Designing a minibinder for a Lactiplantibacillus glycosyltransferase

The target is a family 2 glycosyltransferase from Lactiplantibacillus, or possibly one domain of it.

Target sequence: MPVVSMIMPAFNSEKTIQSSIDSVVNQSFRDLELIIVDDGSTDRTKEIINQNLQQDPRIKFIQVHQAGPGGAKNVGIDHAQGQYIGFIDSDDLLDVDFITAGVERLQAGADCVIYDYIRFNQQEEIHNTVGDTPFTAFPATWKKLYRSELWTGIRFPDE

Starting binder, 64 residues: MSKEEEERLNFIFSVALEPEGLMRAFQEIAEKYGYKEANRRLSEFLAEYNIAFIPFKEREEENQ

This is the structural model for those sequences.
């Protein structure tokens, strides 16, 4: 049983998903699984995922159809076997010590860990998204790790 | 689960899923008093709900 389950929803991410996968499999914390949930990609995303399955047995691949971002995460939660659950988008990266730092806090008794971040274009994204809904006007949220039992009976809403 | 545990979980997910208010308050405090003070205040607030906060800018220089 892995200690950490990282869930990666994926959709048409052929240009970014290899780097995102690399950032998870190269974590300093080794006892993890990566659950990639492809939501019906039509580009080379599935091909890239399959190539990585051959190289790392910690990676799991699940295919779904039109589940949406929340739906894909929920499928990942349903399959997670780790004590702790985290999420990473297929176009995002984790610092090499991301999981180690969070596990330290969870093992010390925290139920959830929230990570601060700095983004180069945070102000530009806000300015460039004038007229978008409030949810898209603040496009980045803090990354998080959770004790897996928090997700008992709790799922993301459909989007 | 107990009523208290349900209320705590509802708060954790409410805050963790919709952090925009906290992020804005954090930024305002950081602008006025610096990131060290903002990190301290946010960390203390979240700790009351058993949430750990890992600040980015307050890591040791060798880690930044």
């Amino acid at each position: 049983m892995p200690v950490v389950s990282m869930i990666m929803p994926a959709f048409n991410s052929e240009k970014t998903i290899q780097s995102s996968i690399d950032s998870v499999v190269n974590q300093s914390f080794r006892d993890l699984e990566l659950i990639i949930v492809d939501d019906g990609s039509t580009d080379r995303t599935k091909e890239i995922i399959n190539q990585n399955l051959q190289q790392d047995p910690r990676i799991k691949f699940i295919q779904v159809h039109q589940a949406g971002p929340g739906g894909a995460k929920n499928v990942g939660i349903d399959h997670a076997q780790g004590q702790y659950i985290g999420f990473i988008d297929s176009d995002d990266l984790l610092d090499v010590d991301f999981i180690t730092a969070g596990v330290e806090r969870l093992q010390a008794g925290a139920d959830c860990v929230i990570y601060d971040y700095i983004r180069f274009n945070q102000q530009e994204e806000i300015h460039n998204t004038v007229g978008d809904t409030p949810f898209t006007a603040f496009p980045a949220t803090w990354k998080k790790l959770y004790r897996s039992e928090l997700w008992t009976g709790i799922r993301f809403p459909d989007e | 689960m107990s009523k208290e545990e349900e209320e705590r979980l509802n708060f954790i997910f409410s805050v963790a899923l919709e952090p925009e208010g906290l992020m804005r308050a954090f930024q305002e405090i950081a602008e006025k008093y610096g990131y060290k003070e903002a990190n301290r205040r946010l960390s203390e607030f979240l700790a009351e709900y058993n949430i750990a906060f890992i600040p980015f800018k307050e890591r040791e220089e060798e880690n930044q």

The site centres on the target strand C112 to D116, which pairs with binder residues 51 to 54. Nearby, the binder's helices cover target W142, Y146, L150, W151, I154 and F156. Every structure and binding outcome here is computed rather than measured. Each design mutates the parent sequence, meaning the best one so far.

1. Binder A52 pairs with target C112 and I114 and touches R105, while K57 has no steady partner. Do A52→L and K57→E leave binding increased, decreased or unchanged? Result: Decreased, by prediction, so the parent stays. No reliable pose emerges, and the responsible mutation is unclear.

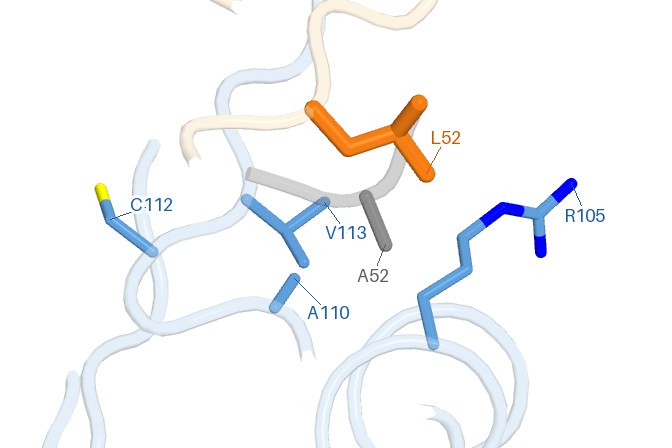
A52→L near target R105 and C112, with the old side chain gray, the new one orange and target residues blue. Only one of the repeated predictions is pictured each time, with dashes for its possible hydrogen bonds; the description keeps to bonds found in a majority of the models.

2. L17, in the binder's first helix, rests against target F156. Is the L17→F variant a stronger binder? Result: Yes, it is predicted to be stronger and becomes the parent. F17 reaches target W151 as well, suggesting that a ring fills this aromatic patch better.

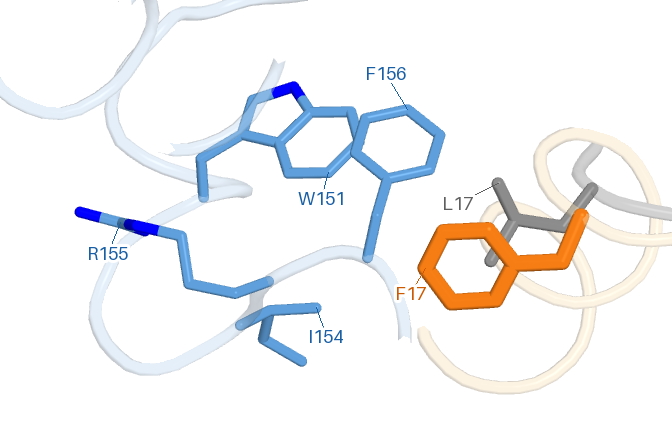
L17→F near target W151 and F156, with the old binder laid onto the new pose.

3. Binder loop residue E18 has no steady contact, and M23 in the second helix meets target T141 and W142. Do E18→Y and M23→I confer improved recognition? Result: Yes, predicted recognition improves, and both are kept. Y18 grazes target P157, I23 stays against W142, and binder R59 gains target I118. Either mutation could account for the gain.

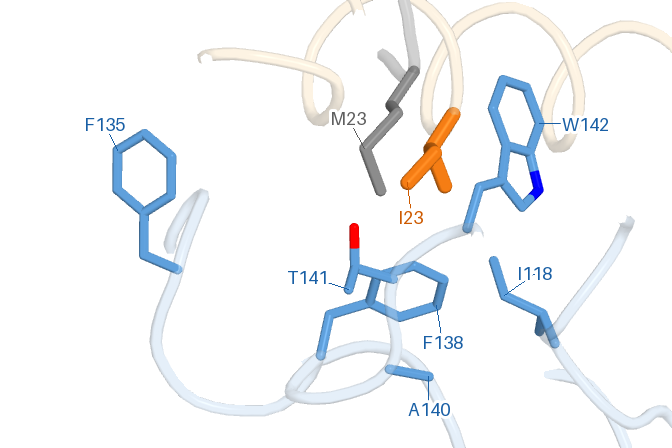
M23→I near target F138, T141 and W142.

4. Binder L22 lies against target W142, and P55, just past the binder strand, brushes target D116. Do L22→T and P55→E sacrifice binding strength? Result: Yes, much predicted strength is lost, and both are dropped. The binder cannot be placed with confidence. Threonine may cover W142 poorly, or the loop may need proline's rigidity.

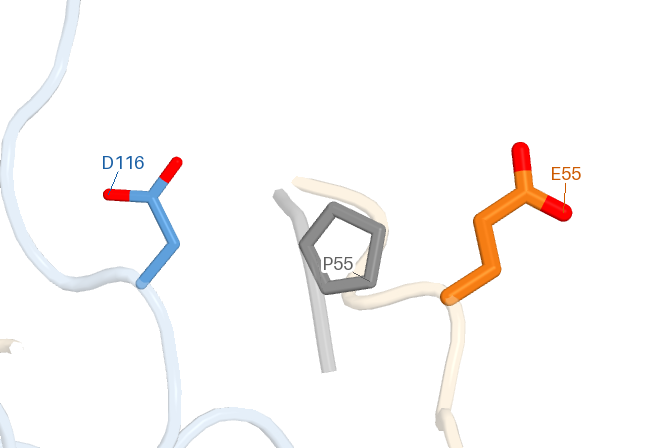
P55→E near target D116, with the variant laid onto the earlier pose.

5. F13, in the binder's first helix, nestles among target L150, W151 and I154, while I23 touches target W142. Do F13→L and I23→K increase binding, decrease it or leave it unchanged? Result: Predicted binding decreases, and the parent stands. K23 still meets W142, but L13 retains only I154, so reduced hydrophobic coverage is a likely cause.

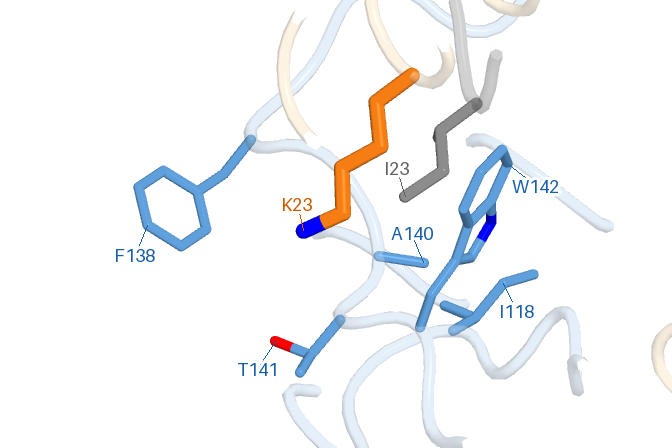
I23→K near target A140 and W142.

6. Binder A16 touches target Y146, and loop residue F56 meets target D116 and R119. Is the variant with A16→P and F56→M a stronger binder? Result: No, it is predicted to be far weaker and is discarded. The pose shifts: P16 meets target K144, M56 keeps D116, and binder F17 and F26 lose target W151 and W142, respectively. Proline plausibly distorts the first helix.

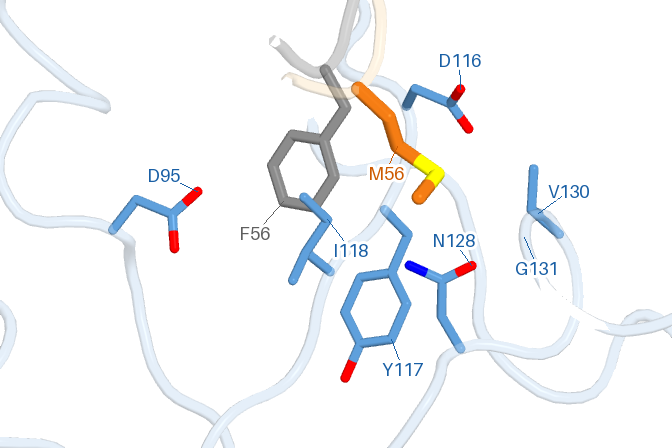
F56→M near target D116 and I118.

7. Binder F17 contacts target W151, F156 and P157, L46 meets I114, and P55 grazes D116. Binder I54 pairs with the target strand and lies among A101, R105, V113 and Y115. Do F17→I, L46→I, I54→R and P55→K improve recognition? Result: No, predicted recognition worsens greatly, and none is kept. There is no dependable pose, but placing a charge in I54's largely nonpolar niche, beside target R105, may be costly.

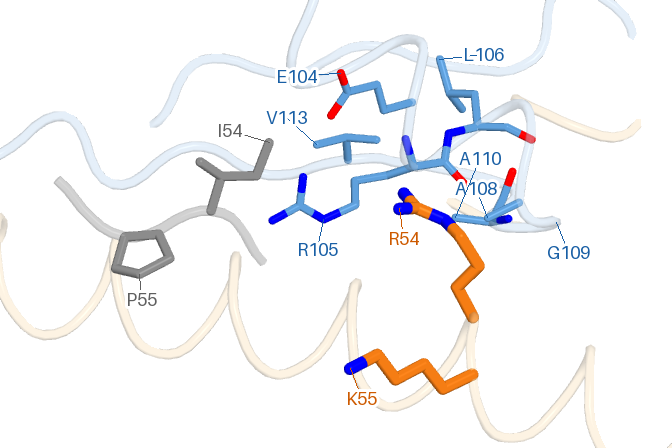
I54→R and P55→K near target R105 and V113, with the variant laid onto the earlier pose.

8. Binder G21 and N39, in the second and third helices, make no steady target contact. Do G21→P and N39→S sacrifice binding strength? Result: No, predicted strength improves, and both carry forward. Neither gains a partner, but binder I23 reaches target A140 and Y35 hydrogen-bonds to D116, while binder F56 and R59 lose contacts. The benefit seems indirect, perhaps from proline stiffening the start of its helix.

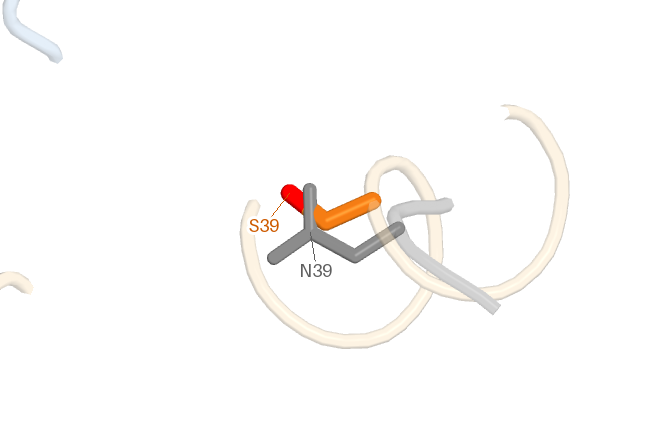
N39→S, with no target residue close enough to be drawn.

9. E48, in the binder's third helix, has no steady partner, and F56 now touches only target R119. Is binding increased, decreased or unchanged by E48→Q and F56→S? Result: Increased in the prediction, giving a new parent. S56 makes a backbone hydrogen bond with target D116, binder R59 regains its salt bridge there, and E58 meets target I118. The smaller residue may let the strand pairing extend.

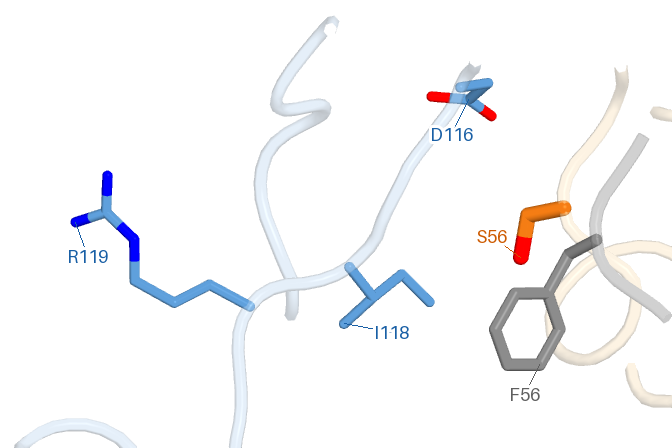
F56→S near target D116, I118 and R119.

10. Binder F13 covers target L150, W151 and I154, and V15 skims I114 and K144. Binder A52 pairs with the target strand beside R105, and P55 brushes D116. Do F13→G, V15→E, A52→M and P55→Y make a stronger binder? Result: No, it is modelled as much weaker and is set aside. E15 forms a salt bridge with K144, M52 keeps the pairing and Y55 meets D116, but G13 holds nothing. Losing the ring, and perhaps helix stability, probably outweighs the additions.

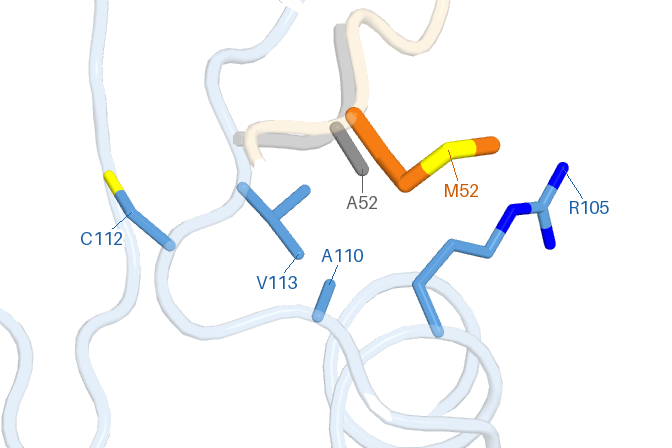
A52→M near target R105 and A110.

11. L9, in the binder's first helix, only grazes target L150. Does L9→Y confer improved recognition? Result: No; predicted recognition is about the same, so L9 stays. Y9 leans on L150 and hydrogen-bonds to target R147, but these extra contacts bring no evident benefit.

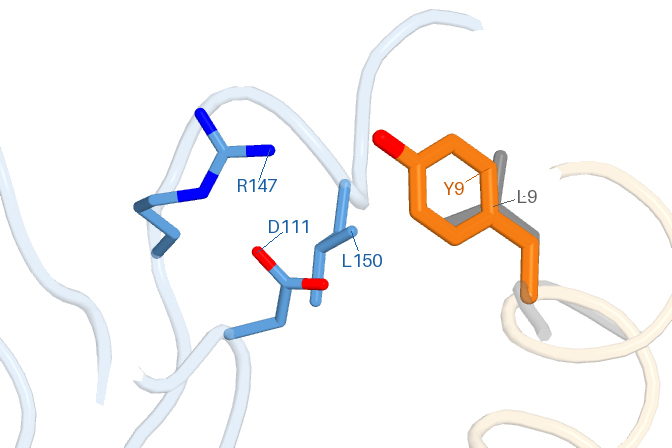
L9→Y near target R147 and L150.

12. Binder Y18 and E62 lightly touch target P157 and P134, respectively. Binder I23 meets target W142, and strand residue F53 spans I114, D116 and W142. Do Y18→F, I23→A, F53→A and E62→Y sacrifice binding strength? Result: Yes, predicted strength falls sharply, and all are dropped. No trustworthy pose remains. The alanines probably strip hydrophobic cover from around W142.

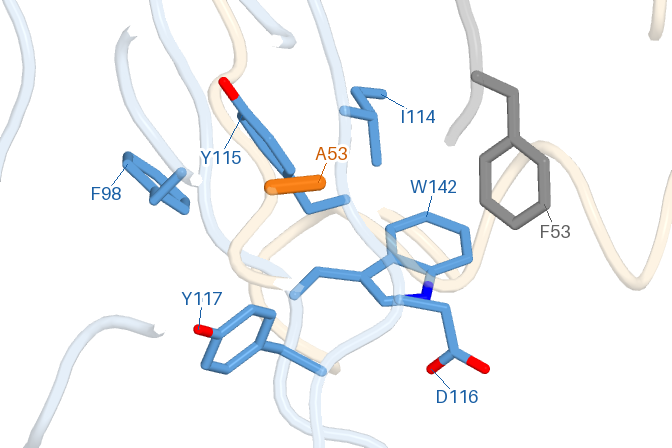
F53→A near target I114, D116 and W142, with the variant laid onto the earlier pose.

13. Binder strand residue I51 sits against target C112 and I114. Does I51→M increase binding, decrease it or leave it unchanged? Result: Predicted binding is essentially unchanged, and I51 stays. Methionine keeps both partners, suggesting that either nonpolar side chain serves.

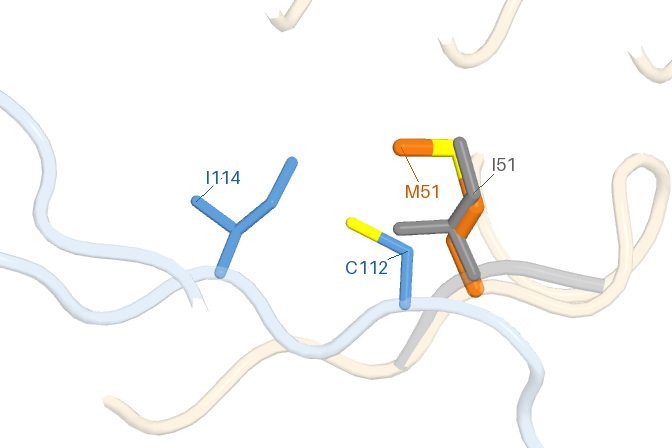
I51→M near target C112 and I114.

14. Binder F13 contacts target L150, W151 and I154, and A30 in the second helix touches target F135. Is the variant with F13→L and A30→G a stronger binder? Result: No, it is predicted to be weaker, and the parent remains. L13 again keeps only I154, G30 loses its contact, and binder Y35 leaves target D116. The repeat implicates leucine, although glycine may also loosen its helix.

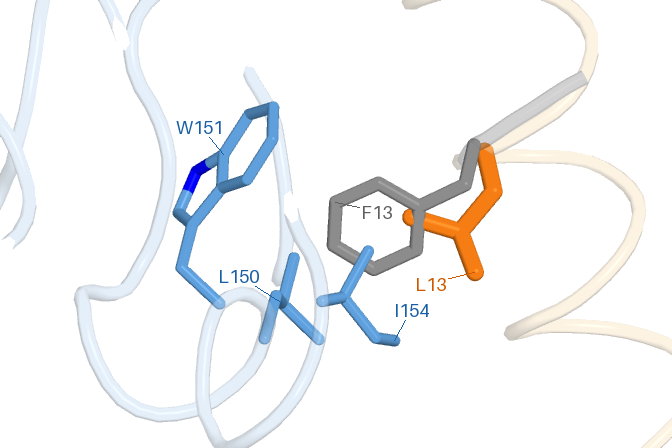
F13→L near target L150, W151 and I154.

15. Binder L9 skims target L150, L22 meets W142, and Q27 touches F135. Binder loop residue N50 contacts target A110 and hydrogen-bonds to G109 and D111. Do L9→S, L22→F, Q27→E and N50→H improve recognition? Result: Yes, computed recognition improves, and all are kept. S9 grazes target I154, F22 covers W142, and H50 holds D111 while adding a backbone bond to C112. The larger ring or added pairing may offset E27's proximity to the like-charged target D116.

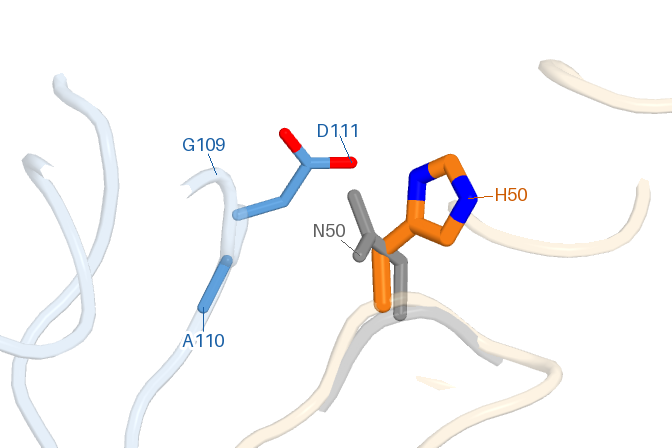
N50→H near target G109, A110 and D111.

16. F26, in the binder's second helix, rests on target W142, and L46 in the third brushes target I114. Do F26→I and L46→T sacrifice binding strength? Result: Yes, the predicted loss is large, and neither is kept. I26 only grazes I114, T46 has no steady partner, and the pose shifts, pulling binder F13 off target L150 and W151. The original residues may brace the helices in position.

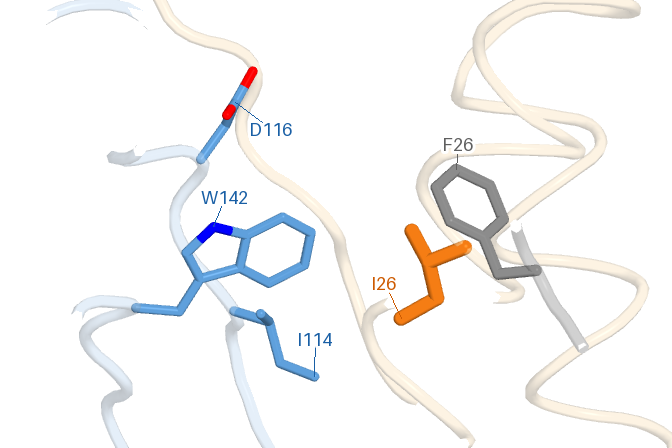
F26→I near target I114, D116 and W142.

Design 15 is the best overall and is predicted to bind far better than the start. It carries L9→S, L17→F, E18→Y, G21→P, L22→F, M23→I, Q27→E, N39→S, E48→Q, N50→H and F56→S.

Final sequence: MSKEEEERSNFIFSVAFYPEPFIRAFEEIAEKYGYKEASRRLSEFLAQYHIAFIPSKEREEENQ

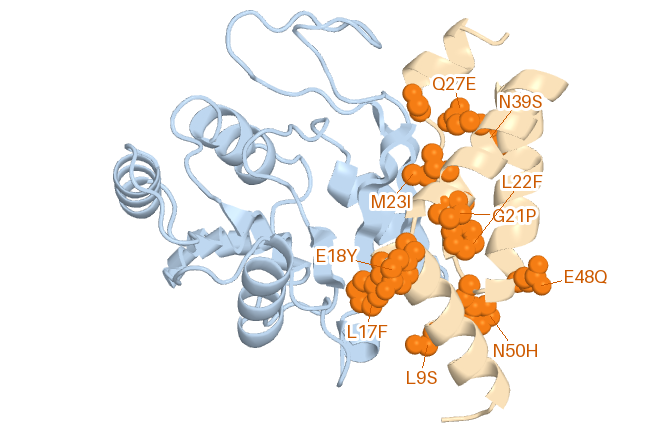
The final complex, with the target pale blue, the binder pale orange and side chains that differ from the start as orange spheres.

What does this target want from a binder? The predictions favor backbone pairing between binder residues 50 to 56 and target D111 to D116, with isoleucine or methionine at 51, nonpolar A52, F53 and I54, and serine at 56. They favor phenylalanines at binder positions 13 and 17 against the patch around target W151, with F17 the only gain traced to a single mutation. They also favor hydrophobic cover for target W142 from binder F22, I23, F26 and L42. Binder position 9 tolerates varied side chains.

The predictions disfavor shrinking binder F13, F26 or F53, putting polar or charged residues at 22, 23 or 54, introducing proline at 16, and replacing P55. Each of these cautions is inferred from designs with several mutations.